The starting design was a 93-residue helical minibinder that lay with its first and third helices against an ANTAR domain-containing protein from Streptomyces.

Target sequence: MISRIVDTAHTLAVRHTEGDHPDLDAARRAALRGLEIDETAEVLYRDWMNIEWGAANTAGVRKAITRLHQIARTYDISLEPVTEQLIDLVLSDRPAPAHRGRN

Starting binder: NYAGRQLNSKELKDLADKFKGIRGDLEDIREEAKEDPAGAIEDFEEAFEELEEIYEAVKNSTDAIGQSLAMNSNILMGQARREIARLRALLAQ

This is the structural model for those sequences.
């Protein structure tokens, strides 16, 4: 039952990011509501990180990562390798080249 | 089960680096738009095409990084499209 709720939340979050007009607020809400039901669902933290990263919401990305680390400590969970890889990807986004002239 | 060829880790890293560069470009183009809206439209169209290339390369990936790039390329394509529409409306006034 809980895994079905998590799967539905994940599917809904992803669906809100698809198509010509992504709705990132709806995507975020779907992921976060799923986390209210199962606060240990790593897939939903990955969704949350991706959504905030797409929104260029640096504070939101850090919040998702911090929350995930707190949950992992609380439940003594080793994070999946794919989750660690995603954390590295979204955190490495900060330094952009200084000048980009275009004509 | 996925039938198409999956990208290796080097290919995914190269696309991730390209994606991050394009995200930085979008910020620069937003600043450009304040002084040169017509030029910014051209640059947003170029960025959209580059994002579309990334999306097409990763849209069927079963790797979590490829899936992240597919999702986020689509998100940024939407942002570029909205900026183009806004600037075109501005120039039509």
């Amino acid at each position: 039952m809980i895994s079905r709720i998590v799967d539905t939340a994940h599917t809904l979050a992803v669906r809100h990011t698809e198509g010509d007009h992504p709705d990132l607020d709806a995507a975020r809400r779907a992921a976060l509501r799923g986390l209210e039901i199962d606060e240990t669902a790593e897939v939903l933290y990955r969704d949350w990180m991706n959504i905030e990263w797409g929104a260029a919401n640096t504070a939101g990305v850090r919040k998702a990562i911090t929350r995930l680390h707190q949950i992992a400590r609380t439940y003594d969970i080793s994070l999946e390798p794919v989750t660690e890889q995603l954390i590295d990807l979204v955190l490495s986004d900060r330094p952009a080249p200084a000048h980009r002239g275009r004509n | 089960n996925y039938a198409g060829r999956q990208l290796n880790s080097k290919e995914l890293k190269d696309l991730a680096d390209k994606f991050k560069g394009i995200r930085g470009d979008l910020e620069d183009i937003r600043e450009e738009a304040k002084e040169d809206p017509a030029g910014a439209i051209e640059d947003f169209e170029e960025a959209f095409e580059e994002l579309e290339e990334i999306y097409e390369a990763v849209k069927n990936s079963t790797d979590a990084i490829g899936q992240s790039l597919a999702m986020n390329s689509n998100i940024l394509m939407g942002q570029a499209r909205r900026e183009i529409a806004r600037l075109r409306a501005l120039l039509a006034q």

All the structures here were predicted, and every outcome was computed from the modelled interface rather than measured.

Binder helix 3 supplied most of the contact. Its A64 and I65 rested on target V82, Q85 and L86, while its S68 and N72 hydrogen-bonded to target N50. Further along, M71 and I75 covered the surface around target T17, N74 and Q79 bonded to the target backbone, and R81 paired with target D20. From helix 1, F19 and R23 leaned on target W53, K20 reached target L89, S92 and D93, and D25 formed a salt bridge with target R100.

The first mutant combined K20→T with S68→F, replacing the binder's hydrogen-bond partners for target S92 and N50. It was far inferior by the score and could not be placed on the target with confidence. A phenyl ring may be too large for the space beside target N50, and threonine lacks lysine's reach, so either substitution could have been responsible.

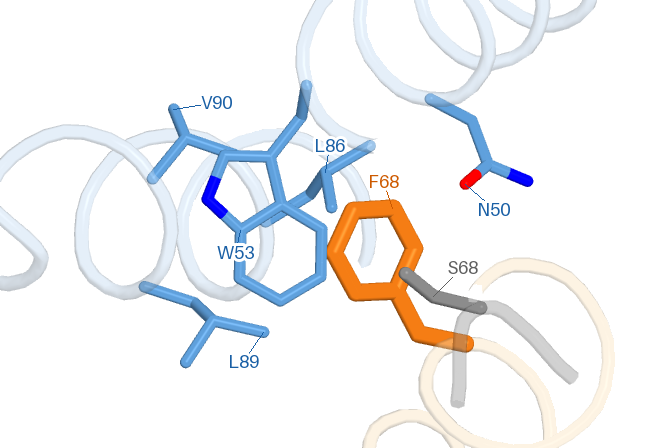
Binder S68→F near target N50, W53 and L86, with the old side chain gray, the new one orange and target residues blue. Each close-up shows one of several predicted models, with close polar atoms joined by dashes; the text follows the consensus of the predictions, so the two can differ.

A16→F enlarged a helix 1 alanine that only grazed target L89. This was predicted to weaken binding greatly. The ring did pack against target L89, so the contacts do not explain the loss, and an added hydrophobic contact was evidently no guarantee of a better design.

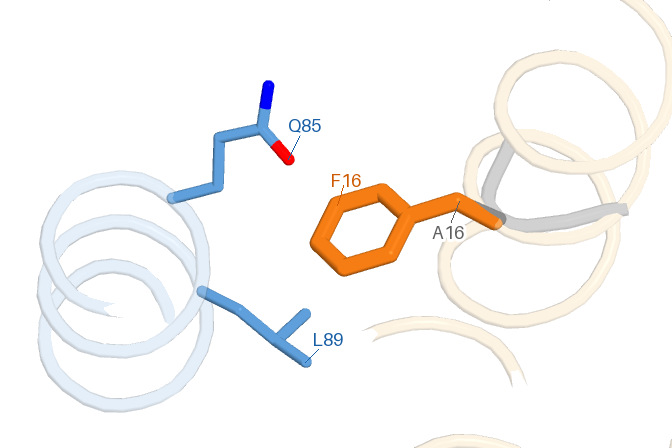
Binder A16→F beside target Q85 and L89, with the old binder laid onto the new pose.

E32→W, at a helix 1 site with no lasting target contact, came with S68→E, at the serine bonded to target N50. The pair was predicted to impair binding severely, and no reliable pose emerged. Glutamate may have brought too much length and charge into a partly nonpolar site, although the tryptophan's effect was not separated out.

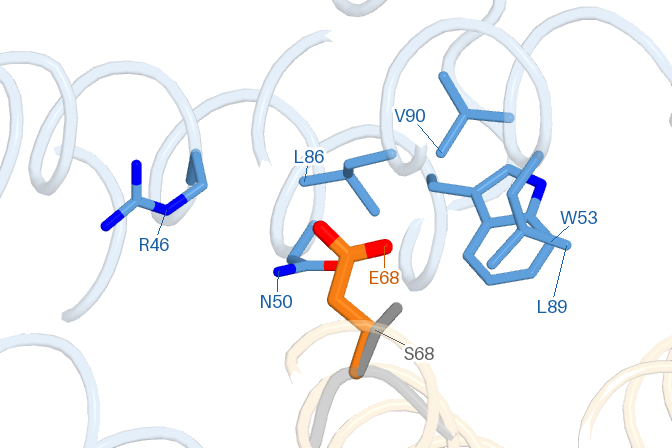
Binder S68→E among target R46, N50, W53 and L86, with the mutant laid onto the earlier design's pose.

L76→K changed a helix 3 leucine that just brushed target G54. The mutant was superior by the score and became the incumbent. Lysine donated a hydrogen bond to the backbone of target G54, which leucine cannot do. Glycine leaves its backbone relatively accessible, and a long, flexible donor probably suited that polar spot.

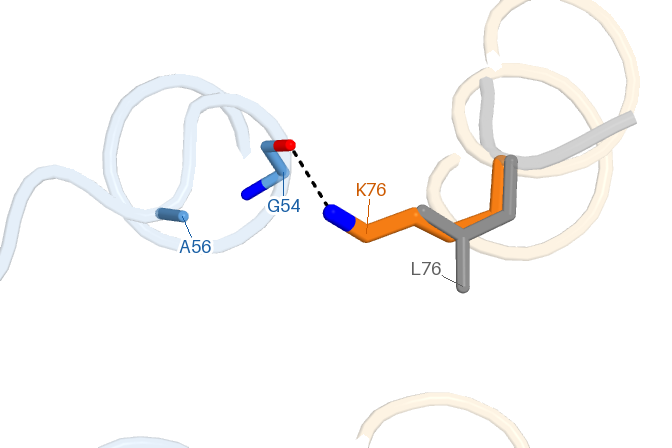
Binder L76→K next to target G54 and A56.

On that background, S9→P altered a helix 1 residue off the interface, and S68→A removed the hydroxyl bonded to target N50. Binding was predicted to weaken sharply. Alanine made only glancing contact with target N50 and L86, and binder N72 also lost its bond to N50. The proline made no steady contact but may have disturbed its helix, so the loss could not be pinned on the alanine.

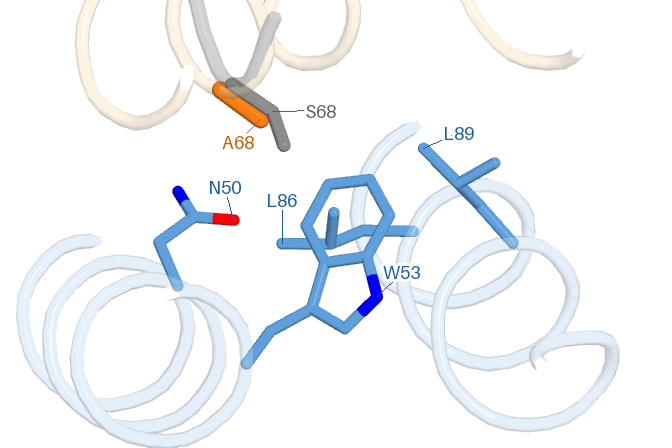
Binder S68→A with target N50, W53, L86 and L89.

The next mutant carried R23→V, K76→Y and R81→Y. Binder R23 had packed against target W53, bonded to its backbone and paired with target D93; K76 had bonded to target G54, and R81 had paired with target D20. By the score it was far inferior to the incumbent, and its placement was uncertain. Removing these long, positive side chains together probably cost anchoring on both helices.

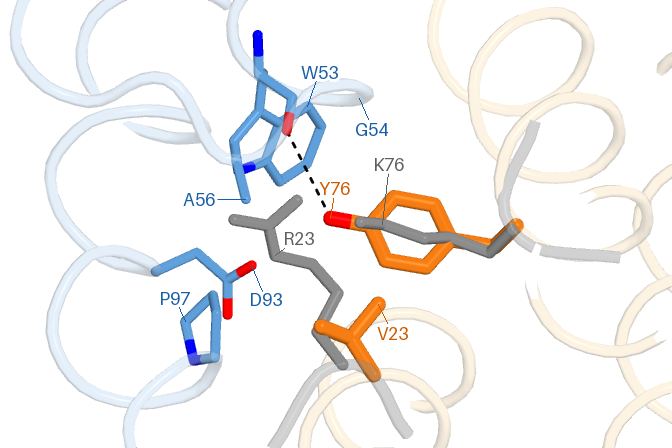
Binder K76→Y and R23→V around target W53, G54 and D93.

G21→F and D25→M changed helix 1 positions with no stable contact in the incumbent, while Q79→S shortened a side chain bonded to the backbone of target G54. Together they were predicted to impair binding greatly. None of the new residues engaged the target, and binder K20 lost its bond to the backbone of target S92. Serine was probably too short to stand in for glutamine, though the other substitutions may have contributed.

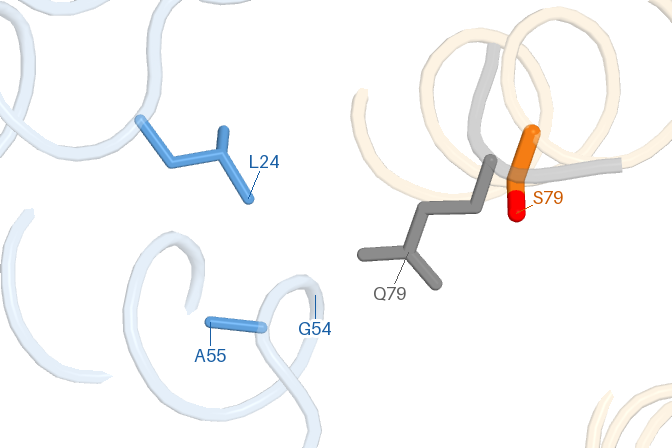
Binder Q79→S near target L24, G54 and A55.

R23→Y, E35→D and S68→A were then made together. The arginine had engaged target W53 and D93, the glutamate had no steady partner, and the serine had bonded to target N50. This combination was predicted to strengthen binding, and all three substitutions were carried forward. Tyrosine kept both the packing on target W53 and the bond to its backbone, while giving up the salt bridge. Binder D35 stayed off the interface, A68 lightly touched target N50 and L86, and binder K20 lost its contacts with target D93 and the S92 backbone. An aromatic ring against tryptophan is a plausible source of the gain, but it was not isolated. The serine hydroxyl, at least, was dispensable here.

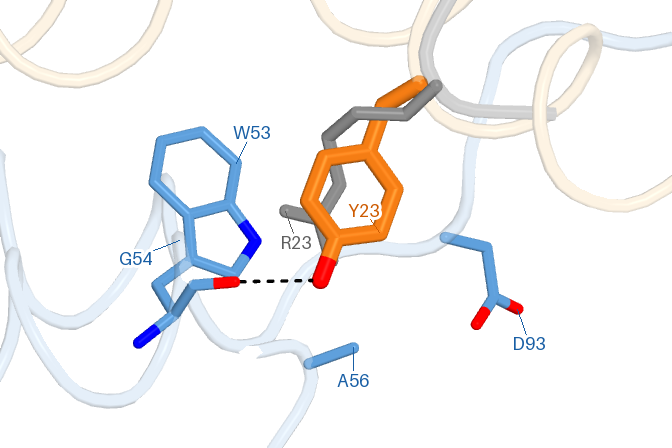
Binder R23→Y beside target W53, G54 and D93.

F44→L changed a helix 2 residue that did not engage the target, and G78→S a helix 3 glycine that skimmed target D20 and P22. The pair was predicted to improve binding and gave the new incumbent. Serine bonded to the backbone of target D20 and packed against P22, while L44 remained out of contact. Elsewhere, binder K20 gained packing on target R94, binder D43 met target R100, and binder N72 bonded to the target N50 backbone, though binder R81 stopped packing on target D20. A small hydroxyl seems well matched to this loop, but the leucine might also have helped by adjusting the binder's own packing.

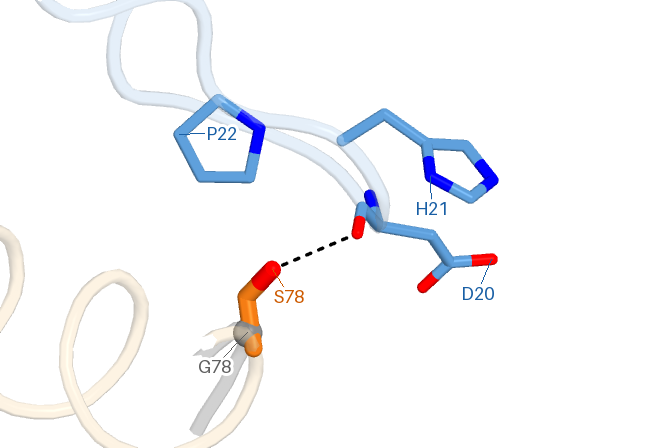
Binder G78→S against target D20, H21 and P22.

D17→N neutralized a helix 1 aspartate resting on target P95. Predicted binding was essentially unchanged, and the incumbent stayed. Asparagine packed on the same proline, although binder D43 lost its packing on target R100. That suggests the contact at position 17 did not depend on charge.

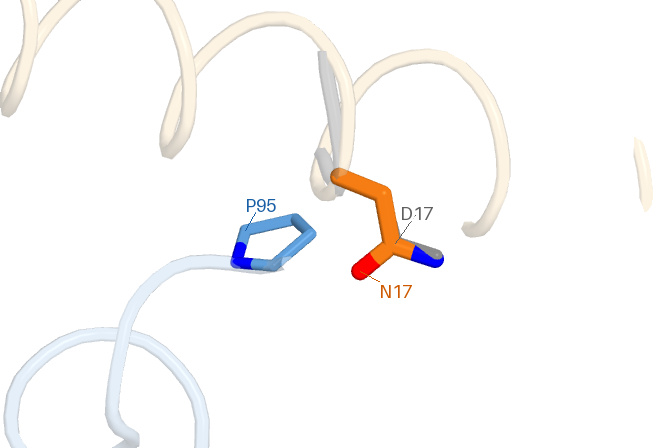
Binder D17→N beside target P95.

Another mutant joined D28→F, A64→M and I75→E. In the incumbent, D28 formed a salt bridge with target R94, A64 sat on target V82, and I75 nestled among target T17, P22, L24 and G54. It proved far inferior by the score, with no trustworthy pose. Burying a carboxylate in the isoleucine's largely nonpolar site is a likely cause, but the lost charge pair and the bulkier methionine are candidates too.

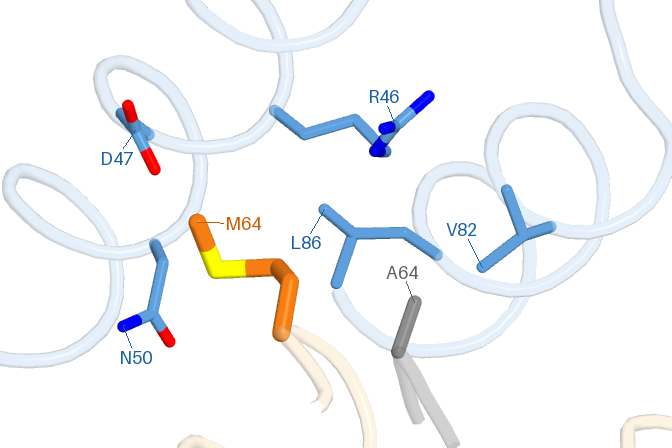
Binder A64→M near target R46, N50, V82 and L86.

E46→A and A47→V on helix 2 were combined with L69→A on helix 3. The glutamate had packed on target G101, the alanine had no regular contact, and the leucine had grazed target L89. These substitutions were predicted to weaken binding. The binder shifted, with positions 46 and 47 out of contact and A69 just reaching target W53. Binder L12 now met target Q85 and L89, and binder Y23 met target D93, but binder K20 let go of target L89, S92 and R94. Altered packing among the helices may have moved the binder into a less favorable seat.

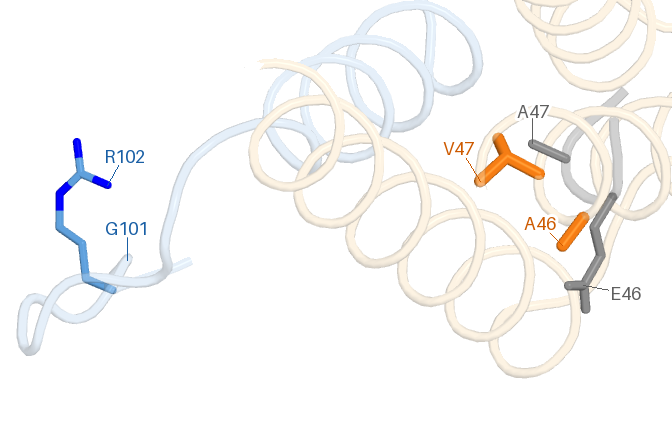
Binder E46→A and A47→V near target G101 and R102.

N72→V replaced an asparagine that packed on target W53 and hydrogen-bonded to the target's N50 side chain and N50 and G54 backbone. The score hardly moved, and the substitution was not kept. Valine packed against target N50 and W53. Binder A16 gained contact with target L89, and binder K20 traded its bond to target S92 for contacts with W53 and the L89 backbone, while binder I75 left target P22. Nonpolar packing apparently made up for the missing hydrogen bonds.

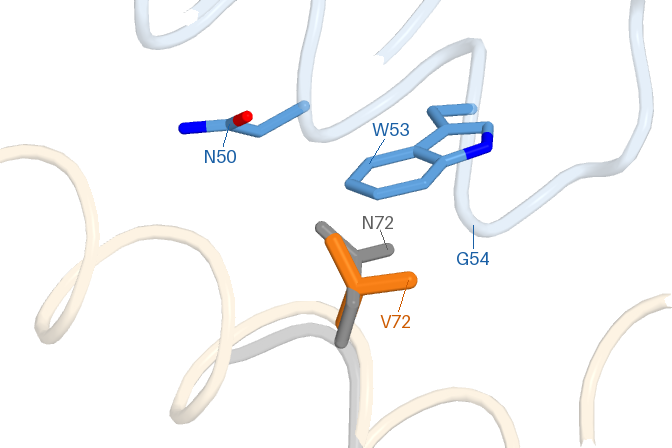
Binder N72→V among target N50, W53 and G54.

D17→A, N72→Q and N74→R changed, respectively, the residue on target P95, the asparagine at target N50, W53 and G54, and the one bonded to the backbone of target T17 and G19. Binding was predicted to be greatly impaired. Alanine lost the proline contact, glutamine kept the backbone bonds and packing but not the bond to the target N50 side chain, and arginine exchanged its backbone bonds for a salt bridge with target D20. Contacts with target S92, R94 and R100 also fell away. The new charge pair seemingly could not offset the combined disruption.

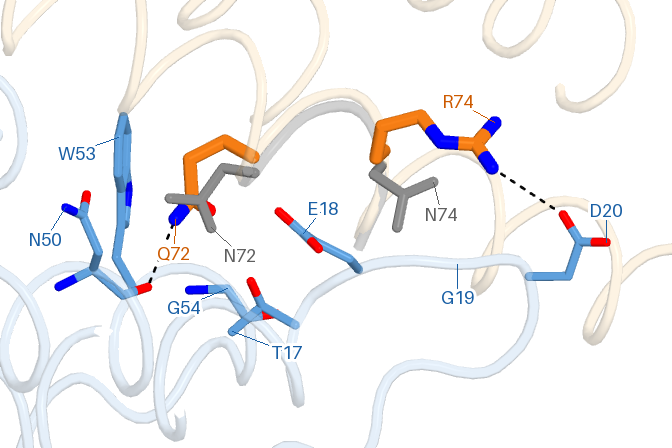
Binder N72→Q and N74→R with target T17, G19, D20, N50, W53 and G54.

A68→T enlarged the alanine that lightly touched target N50 and L86. This mutant was about level with the incumbent and was not adopted. Threonine hydrogen-bonded to target N50 and packed on N50, W53 and L86, but binder N72 lost its bonds to target N50 and binder I65 came off target L86. It appears to have taken over its neighbors' contacts with little net gain.

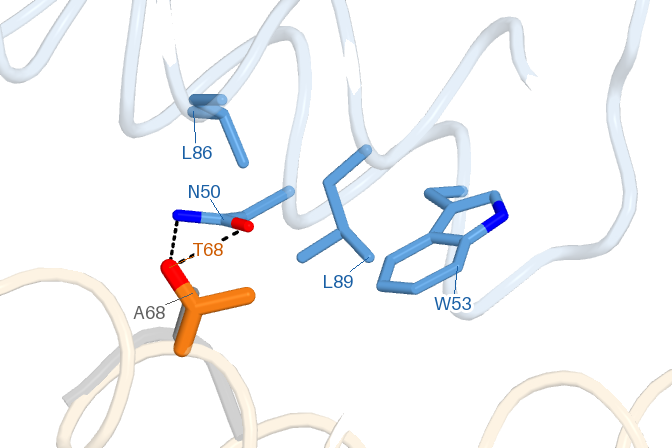
Binder A68→T among target N50, W53, L86 and L89.

N72→Q, now alone, lengthened the amide that engaged target N50, W53 and G54. It was predicted to weaken binding severely. Glutamine retained the backbone bonds and the packing on target W53, but lost the bond to the target N50 side chain. Binder M71 also left target V14, and binder K20 left target P95. Since valine had done without that bond, the extra length is the likelier problem. This substitution could also account for much of the loss when it accompanied D17→A and N74→R.

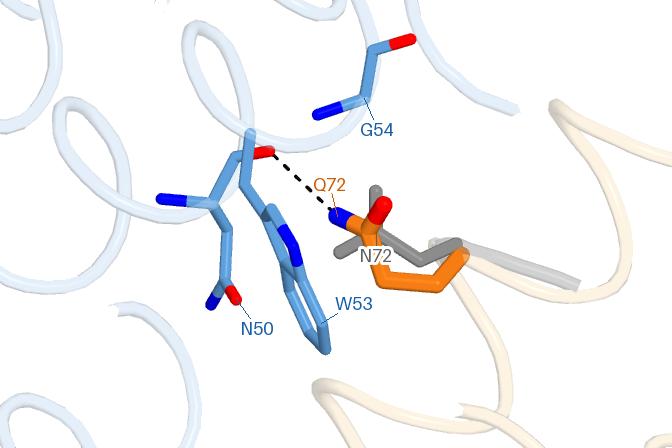
Binder N72→Q beside target N50, W53 and G54.

Y23→M and K76→L replaced the residues that packed on target W53 and G54, respectively, and bonded to their backbone. The result was far inferior by the score. Methionine still lay against the tryptophan and leucine scarcely reached the glycine, but neither formed a hydrogen bond. Binder G24 and D28 lost their hold on target R94, as did the packing of binder D43 on target R100. Hydrophobic contact alone seems insufficient along this stretch of backbone, although the share of each substitution is unknown.

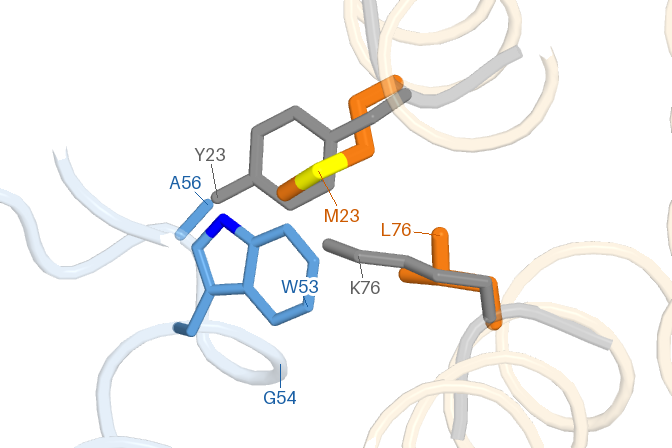
Binder Y23→M and K76→L near target W53, G54 and A56.

The best design overall was the incumbent carrying R23→Y, E35→D, F44→L, S68→A, L76→K and G78→S. It was far superior to the start by the score, and its interface was predicted with confidence.

Final binder: NYAGRQLNSKELKDLADKFKGIYGDLEDIREEAKDDPAGAIEDLEEAFEELEEIYEAVKNSTDAIGQALAMNSNIKMSQARREIARLRALLAQ

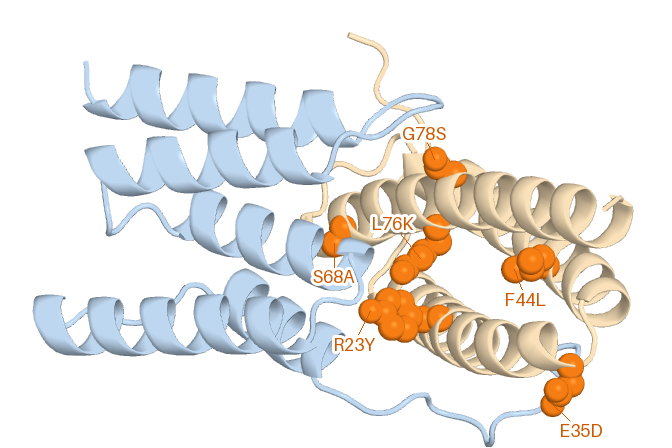
The whole final complex, with the target pale blue, the binder pale orange and side chains that differ from the start as orange spheres.

The predictions favor a binder that packs around target W53 while hydrogen-bonding to the nearby backbone. Binder F19 and Y23 covered the tryptophan, with Y23 bonding to its backbone, and the long donors K76 and Q79 reached target G54. Only K76 was shown to help on its own. Short polar residues at binder 74 and 78 suited the target backbone from T17 to D20, while nonpolar A64, I65, M71 and I75 carried the packing along helix 3. Binder K20, D28 and D43 held the target's stretch from L89 to R100, with the aspartates matching its arginines.

Near target N50, the predictions favor compact side chains: alanine, serine or threonine at binder 68, and asparagine or valine at 72. They argue most directly against glutamine at 72 and phenylalanine at 16. Less certainly, because those substitutions came in combinations, they disfavor bulk or charge at 68, an acid at 75, proline in helix 1, and removal of the donors facing target W53 and G54.